Client: What is the starting design, and how does it sit on its target?

Consultant: It is a nanobody against a JAB1/MPN/MOV34 metalloenzyme domain-containing protein from Gemmatimonadota. All the structures and binding outcomes here are computed, and none is measured.

Client: These are the sequences, numbered sequentially along each chain rather than by an antibody scheme.

Target, possibly one domain of the protein: MIIDEEVLSGISRQLEAAYPEEACGGLLGRMVDESDVAVVEAVPLDNEREDERRRRYLIGPDAVLALERRAEKAELQVIGFYHSHPDAHALPSKSDREHAWPWYIYLIVQVQFGSATNTRAWRLTEDQEHFAPVAVDARESM

Starting nanobody: QVQLVETGGGLVQPGGSLRLSCTASGFSIADYLATWYRQAPGKQRELVAVISLTGTQKNYTDSVRGRFTISRDNTKNMVYLQMNSLKPEDTAVYYCNVHGSDSWGQGTQVTVSS

Computed backbone of the complex, before any changes:
Amino acid sequence: MIIDEEVLSGISRQLEAAYPEEACGGLLGRMVDESDVAVVEAVPLDNEREDERRRRYLIGPDAVLALERRAEKAELQVIGFYHSHPDAHALPSKSDREHAWPWYIYLIVQVQFGSATNTRAWRLTEDQEHFAPVAVDARESM
Amino acid sequence: QVQLVETGGGLVQPGGSLRLSCTASGFSIADYLATWYRQAPGKQRELVAVISLTGTQKNYTDSVRGRFTISRDNTKNMVYLQMNSLKPEDTAVYYCNVHGSDSWGQGTQVTVSS
Repeated sequence: MIIDEEVLSGISRQLEAAYPEEACGGLLGRMVDESDVAVVEAVPLDNEREDERRRRYLIGPDAVLALERRAEKAELQVIGFYHSHPDAHALPSKSDREHAWPWYIYLIVQVQFGSATNTRAWRLTEDQEHFAPVAVDARESM
Repeated sequence: QVQLVETGGGLVQPGGSLRLSCTASGFSIADYLATWYRQAPGKQRELVAVISLTGTQKNYTDSVRGRFTISRDNTKNMVYLQMNSLKPEDTAVYYCNVHGSDSWGQGTQVTVSS
């Protein structure tokens, strides 16, 4: 996964601002090759609701539909999603696996004591039983 | 009464084509990412293709890329799999699903003989 440092910094600021609560968003970009992607835009998603802690990873069809329409208008694709783990490792949880969609990349950001400290990317395996790591290549914008 | 019914399987020669249909009832398929899976005898069920809610994003397992095409018609509550250049290795029961559910239909048998 290729991502401009400015885009990644914007994600980190959003997730830090929501600390100690989880926050999330969508990733818009392009396929680079059959297994790699370039992130062009991060889109914050609203994460409010009945139980903020229990709904932190819920990516509903309305949110995905809105992202697909935004991506189409910008001539991009929805390539994945991001969310924070406040005071926890940037590892996918059981809930993350149960709500994950195949082929999307999931960017998890550890926010420890209000600071983004570790960023990891993951993709669900084809059998949907596990997450495999995805390399994050943060680049300076030109 | 949530139900997915697969149709369109059959016996076909290597290099032939089939079109599979998945009919949804009791819910709107437009709200879901839709998938095709297949299972050959004695093997694990494997992902074949996926299509996004609007149909603008599609992906395929490597062994079928360029030969199979997933599509959807949300107004008819249907998902399709066009299978071209079929090979004996494509012989399996094919299933459609949404959201990777554990609720599976009967599937439709595809047999590529020779």

Consultant: The binder's CDR2 lies against a target helix. Ser52, Leu53 and Thr54 hydrogen-bond to the target's Glu68, while Gln57 bonds to the backbone of Val78 in a target strand. A target loop carrying Trp101, Pro102, Trp103 and Tyr104 is covered by the binder's Leu33, Leu47, Val50, Leu53, Asn59 and His99. Each mutant is compared with the best design so far, the reference.

Client: What happens with L33R in CDR1 and V50I in CDR2?

Consultant: The mutant underperforms in silico. Binder Leu33 rests on the target's Trp101, Pro102 and Tyr104, and Val50 on its Trp103, but the mutant cannot be placed reliably. A charge on that hydrophobic patch may be costly, though the two swaps cannot be separated.

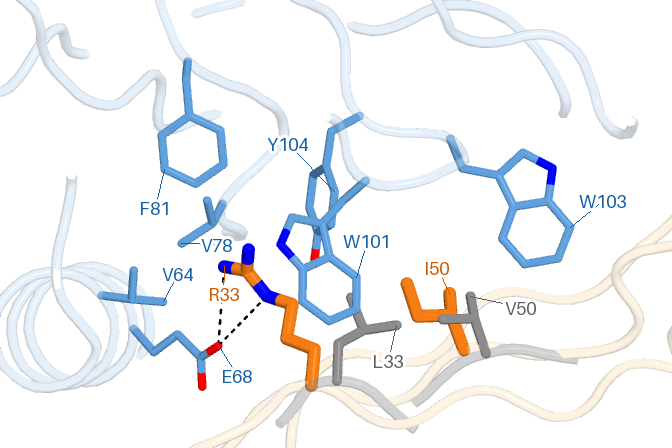
L33R and V50I near the target's Trp101, Trp103 and Tyr104, with old side chains gray, new ones orange and target residues blue. Here and below, any dashes link polar atoms that lie close in one sampled model; the text follows the consensus of the predictions, so the two can differ.

Client: And T56Y, in CDR2?

Consultant: It is predicted to boost binding greatly, and becomes the reference. Threonine only grazes the target's Glu68 and Glu72. Tyrosine lies against Ala71 and Glu72 and hydrogen-bonds to the backbone of Leu76. Its ring probably supplies both a broad packing face and the reach to deliver a hydroxyl beyond the helix.

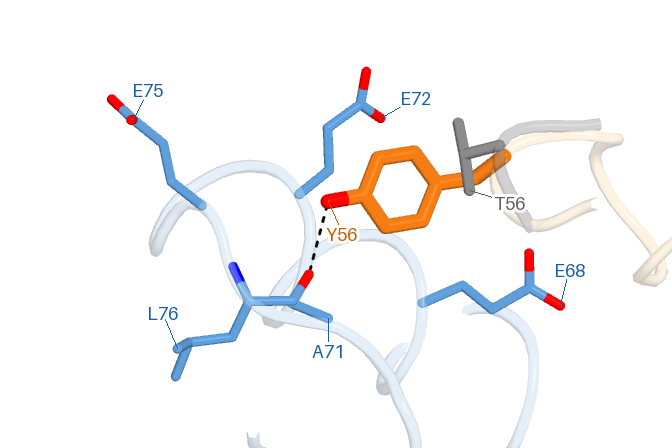
T56Y with the target's Ala71, Glu72 and Leu76.

Client: What about D31E, in CDR1?

Consultant: Predicted binding is essentially unchanged, so the reference keeps Asp31. Both acids sit against the target's Pro61, and the extra methylene seems to add nothing.

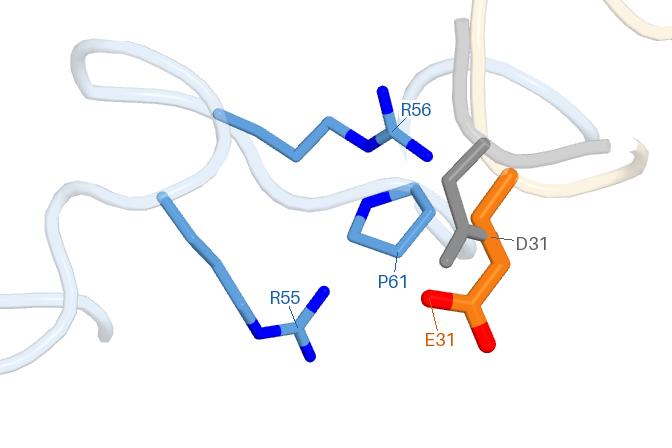
D31E with the target's Arg55, Arg56 and Pro61.

Client: How does Y56I fare?

Consultant: It underperforms by a wide margin in silico. Isoleucine makes no lasting contact with the target, giving up the tyrosine's packing and hydrogen bond. Binder Leu53 also loses its backbone bond to the target's Glu68. Hydrophobicity alone appears insufficient here.

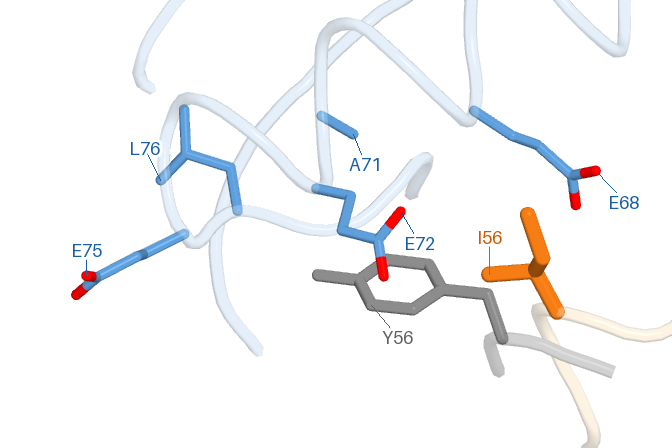
Y56I with the target's Glu68, Ala71, Glu72 and Leu76.

Client: And I51T with Y56L, both in CDR2?

Consultant: Together they are predicted to diminish binding. Leucine merely brushes the target's Glu72 and has no hydroxyl for Leu76. Binder position 51 loses a faint contact with the target's Trp103, and Leu33 comes off Pro102. The missing tyrosine is a likely cause, but I51T may contribute.

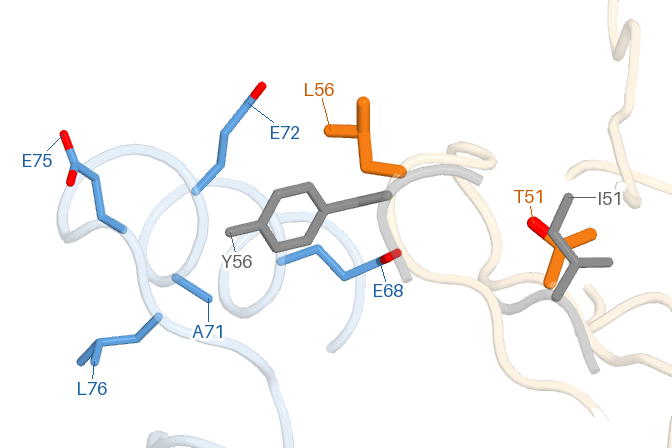
Y56L and I51T, with the target's Ala71, Glu72 and Leu76.

Client: What do A34L in CDR1 and H99G in CDR3 do?

Consultant: This mutant outperforms the reference in silico and replaces it. Binder position 34 has no stable target contact either way. In the outgoing reference, the binder's His99 packs against target residues 99 to 101 and hydrogen-bonds to Gln128 and the backbones of Glu98 and Ala100. Glycine only skims Trp101, Pro102 and Gln128. The binder also loses packing from Leu53 to Pro61 and from Gln57 to Val78. These contacts don't explain the gain, and neither swap can be credited alone.

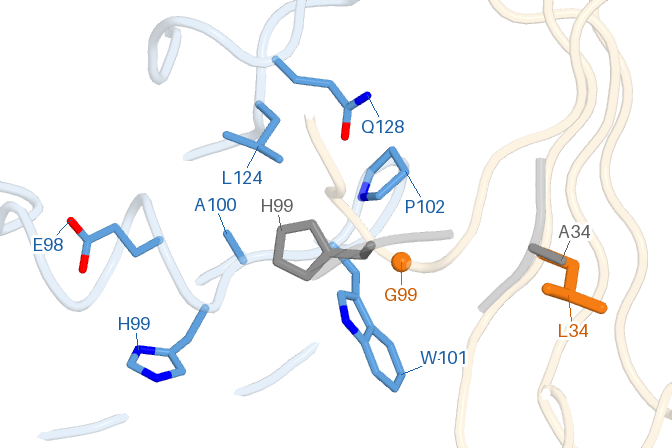
H99G and A34L, with the target's Glu98 to Pro102 and Gln128.

Client: What about Y56R?

Consultant: A large drop in binding is predicted. Arginine forms a salt bridge with the target's Glu72 but also approaches its like-charged Arg69. The tyrosine's contacts vanish, as does the backbone bond from binder Leu53 to Glu68, and packing on the target's Leu65 passes from Leu53 to Thr54. One charge pair apparently cannot replace the ring and hydroxyl.

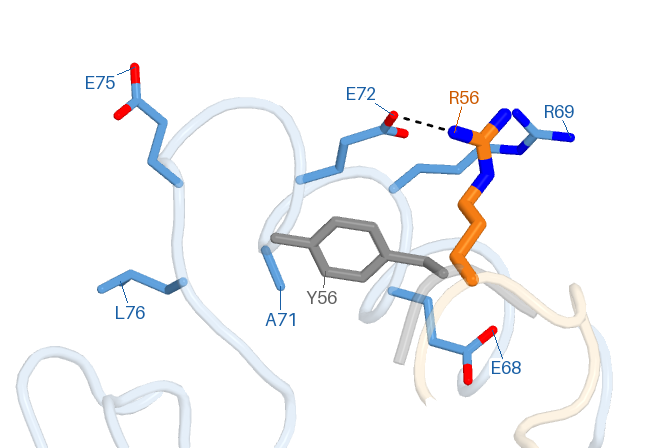
Y56R with the target's Glu68, Arg69 and Glu72.

Client: And G99I, in CDR3?

Consultant: In silico, it underperforms. Isoleucine packs against the target's Trp101 and Pro102, which glycine hardly reaches, but the binder shifts. Its Leu47 gains Pro102 and Trp103, while Leu33 loses Pro102 and Leu53 trades Trp101 for Pro61. The new side chain may displace better contacts than it makes.

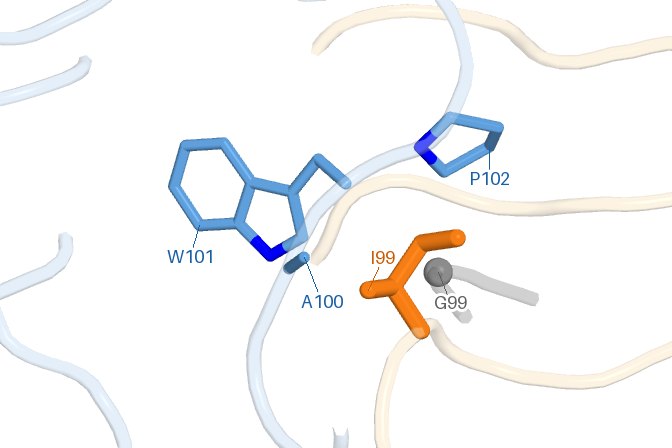
G99I with the target's Ala100, Trp101 and Pro102.

Client: How about G99V?

Consultant: This too is predicted to diminish binding. Valine meets the same two target residues, the binder again moves, and its Leu33 and Leu53 lose Pro102 and Trp101 respectively. Even a smaller branched side chain seems to disturb the seating that glycine allows.

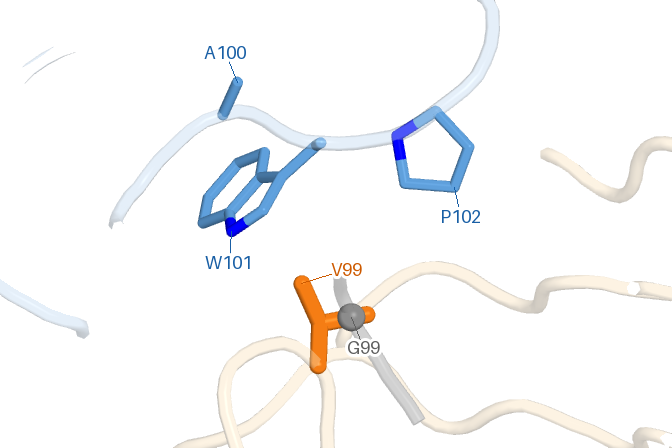
G99V with the target's Ala100, Trp101 and Pro102.

Client: What does T54S do, in CDR2?

Consultant: It is predicted to boost binding and is carried forward as the reference. Serine keeps both hydrogen bonds to the target's Glu68, though it loses threonine's packing there. Binder Leu53 regains the target's Pro61, and binder Ser101 gains a backbone bond to Gln128. Removing the methyl may let the nanobody settle more comfortably.

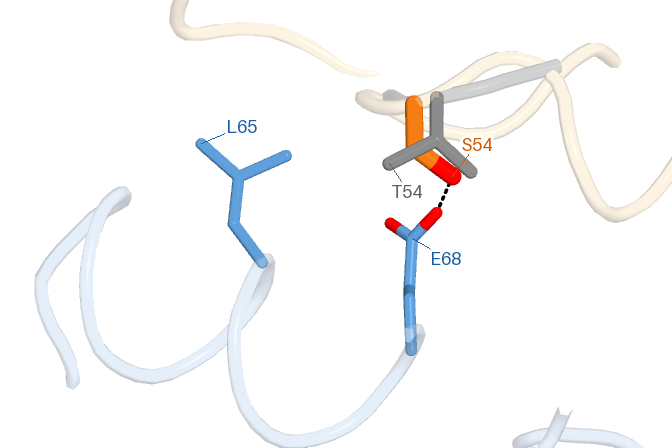
T54S with the target's Leu65 and Glu68.

Client: And L33N in CDR1 with G100L in CDR3?

Consultant: The pair underperforms heavily in silico. Of leucine's three target partners, asparagine keeps only Trp101, and the binder's new Leu100 just grazes the target's Glu98 and His99. Binder Leu47 gains Pro102 but loses its backbone bond to Glu126, while Leu53 and Gln57 lose Trp101 and Trp103 respectively. Thinner coverage of the aromatic loop is a plausible cause, with either swap possibly responsible.

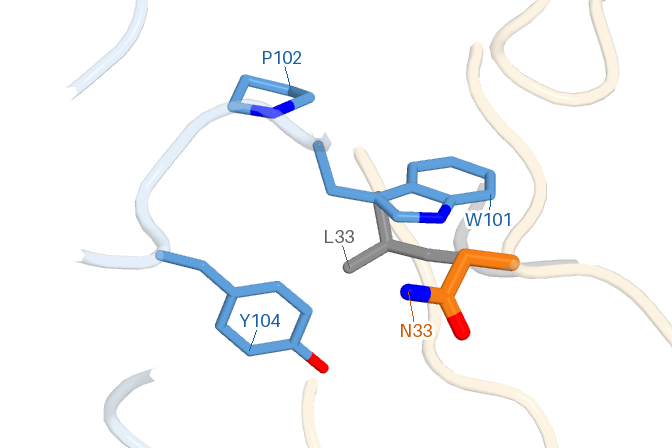
L33N with the target's Trp101, Pro102 and Tyr104.

Client: What about D31E with L33D?

Consultant: Predicted binding is sharply diminished, and no dependable pose emerges. Since D31E alone is neutral in an earlier reference, suspicion falls on L33D. A carboxylate would probably pay heavily for shedding water against the target's Trp101, Pro102 and Tyr104.

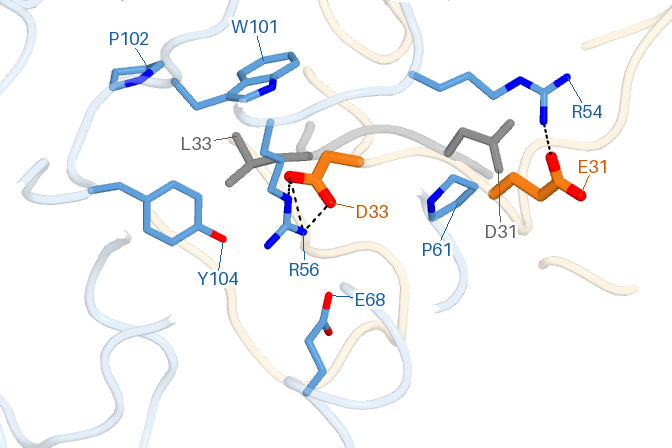
L33D and D31E, with the target's Pro61, Trp101, Pro102 and Tyr104.

Client: How do D31L and G100D fare?

Consultant: They underperform markedly in silico. Binder Leu31 still sits against the target's Pro61. The binder's Gly100 lightly touches target residues 100 to 102 and Gln128, whereas aspartate brushes only Gln128, and neighbouring Ser101 loses its bond to that residue. CDR3 may need glycine's flexibility, but D31L could share the blame.

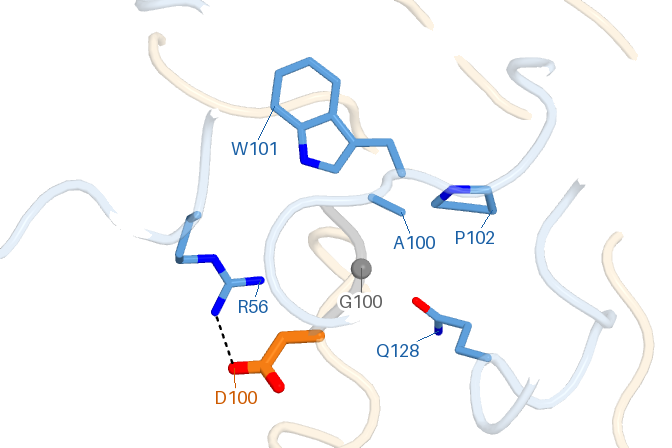
G100D with the target's Ala100, Trp101, Pro102 and Gln128.

Client: And D31Y with S54T?

Consultant: That combination is predicted to diminish binding greatly. Binder Tyr31 keeps the contact with the target's Pro61, and Thr54 restores packing on Glu68, but the backbone bonds from binder Leu47 to Glu126 and Ser101 to Gln128 disappear. Undoing T54S probably explains part of the loss, and the tyrosine's share is uncertain.

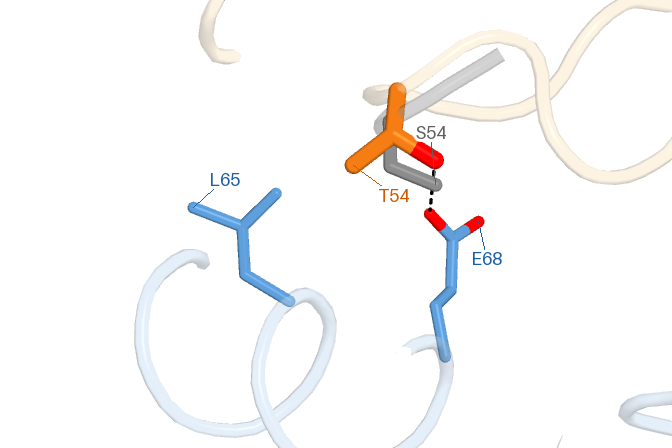
S54T with the target's Leu65 and Glu68.

Client: What happens with S101T, in CDR3?

Consultant: The mutant underperforms in silico. Serine's backbone hydrogen bond to the target's Gln128 fades to a marginal contact. Threonine's branching may favor a backbone shape less suited to that bond.

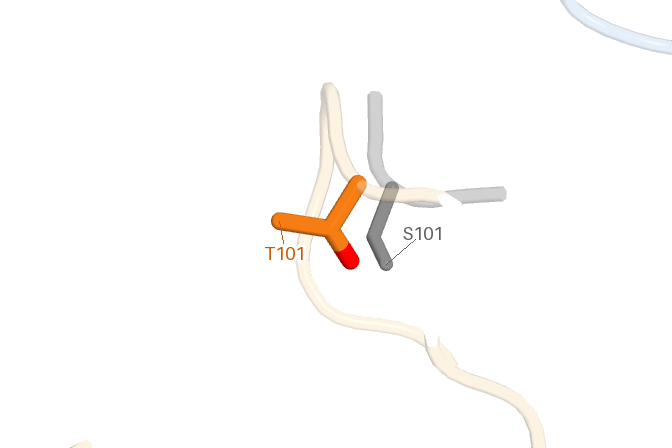
S101T, with no target residue near enough to be drawn.

Client: And L33W in CDR1 with G55Y in CDR2?

Consultant: Binding is predicted to diminish steeply, and the model finds no convincing placement. Binder Leu33 already covers the target's aromatic loop, and Gly55 sits at the fringe of Glu68. Either large ring could crowd the interface, though without a pose that is conjecture.

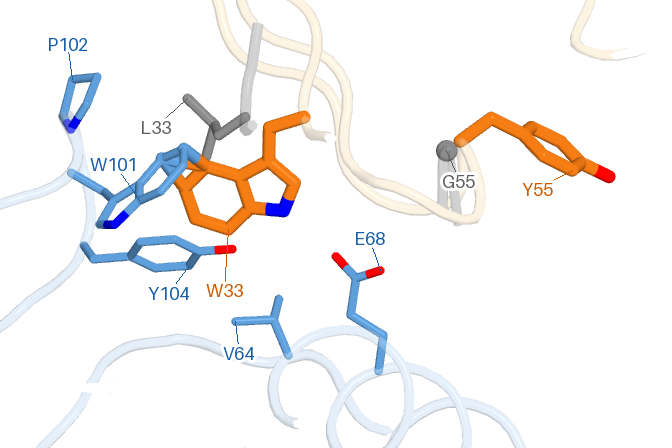
L33W and G55Y, with the target's Glu68, Trp101, Pro102 and Tyr104.

Client: What about S54T with Y56T?

Consultant: It underperforms the reference in silico. Binder Thr54 keeps the bonds to the target's Glu68 and packs against it, but Thr56 only skims Glu68 and Glu72, losing Ala71 and Leu76. Both swaps reverse individually favorable changes, so both probably contribute.

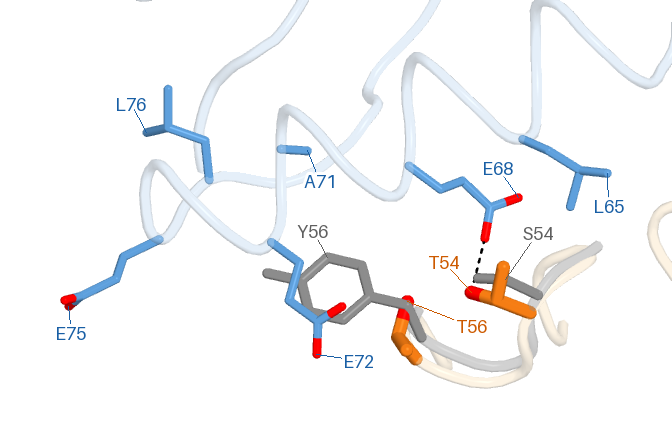
Y56T and S54T, with the target's Glu68, Ala71, Glu72 and Leu76.

Client: Which design is best overall?

Consultant: The one carrying A34L, T54S, Y56Y's parent swap T56Y, and H99G. It far outperforms the starting nanobody in silico, with a confidently modelled interface.

Its sequence is: QVQLVETGGGLVQPGGSLRLSCTASGFSIADYLLTWYRQAPGKQRELVAVISLSGYQKNYTDSVRGRFTISRDNTKNMVYLQMNSLKPEDTAVYYCNVGGSDSWGQGTQVTVSS

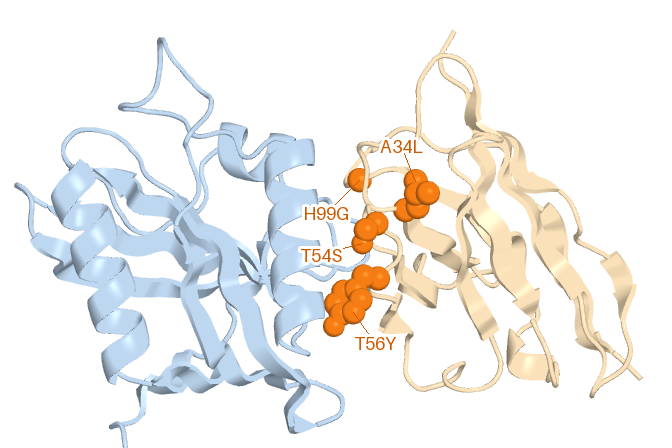
The final complex, with the target pale blue, the binder pale orange and side chains that differ from the start as orange spheres.

Client: So what does this target want from a binder?

Consultant: Along the target's helix, the predictions favor tyrosine at binder position 56, packing on Ala71 and Glu72 and bonding to the Leu76 backbone. Isoleucine, leucine, threonine and arginine do not reproduce that. The target's Glu68 takes hydrogen bonds from binder residues 52 to 54, with serine preferred over threonine at 54.

Over the target's aromatic loop, they favor keeping the binder's hydrophobic Leu33, Val50 and Leu53. Every mutant with a charged, polar or bulkier residue at 33 underperforms in silico, although each includes a second swap. Binder Gln57 also bonds to the target's Val78, Leu47 to Glu126 and Arg65 to Glu34, and position 31 accepts either acid.

In CDR3 they favor small residues: glycine at 99, in a design that also has Leu34, probably glycine at 100, and serine at 101 for the backbone bond to the target's Gln128. Branched side chains there are best avoided, since even those that add packing come with weaker predicted binding.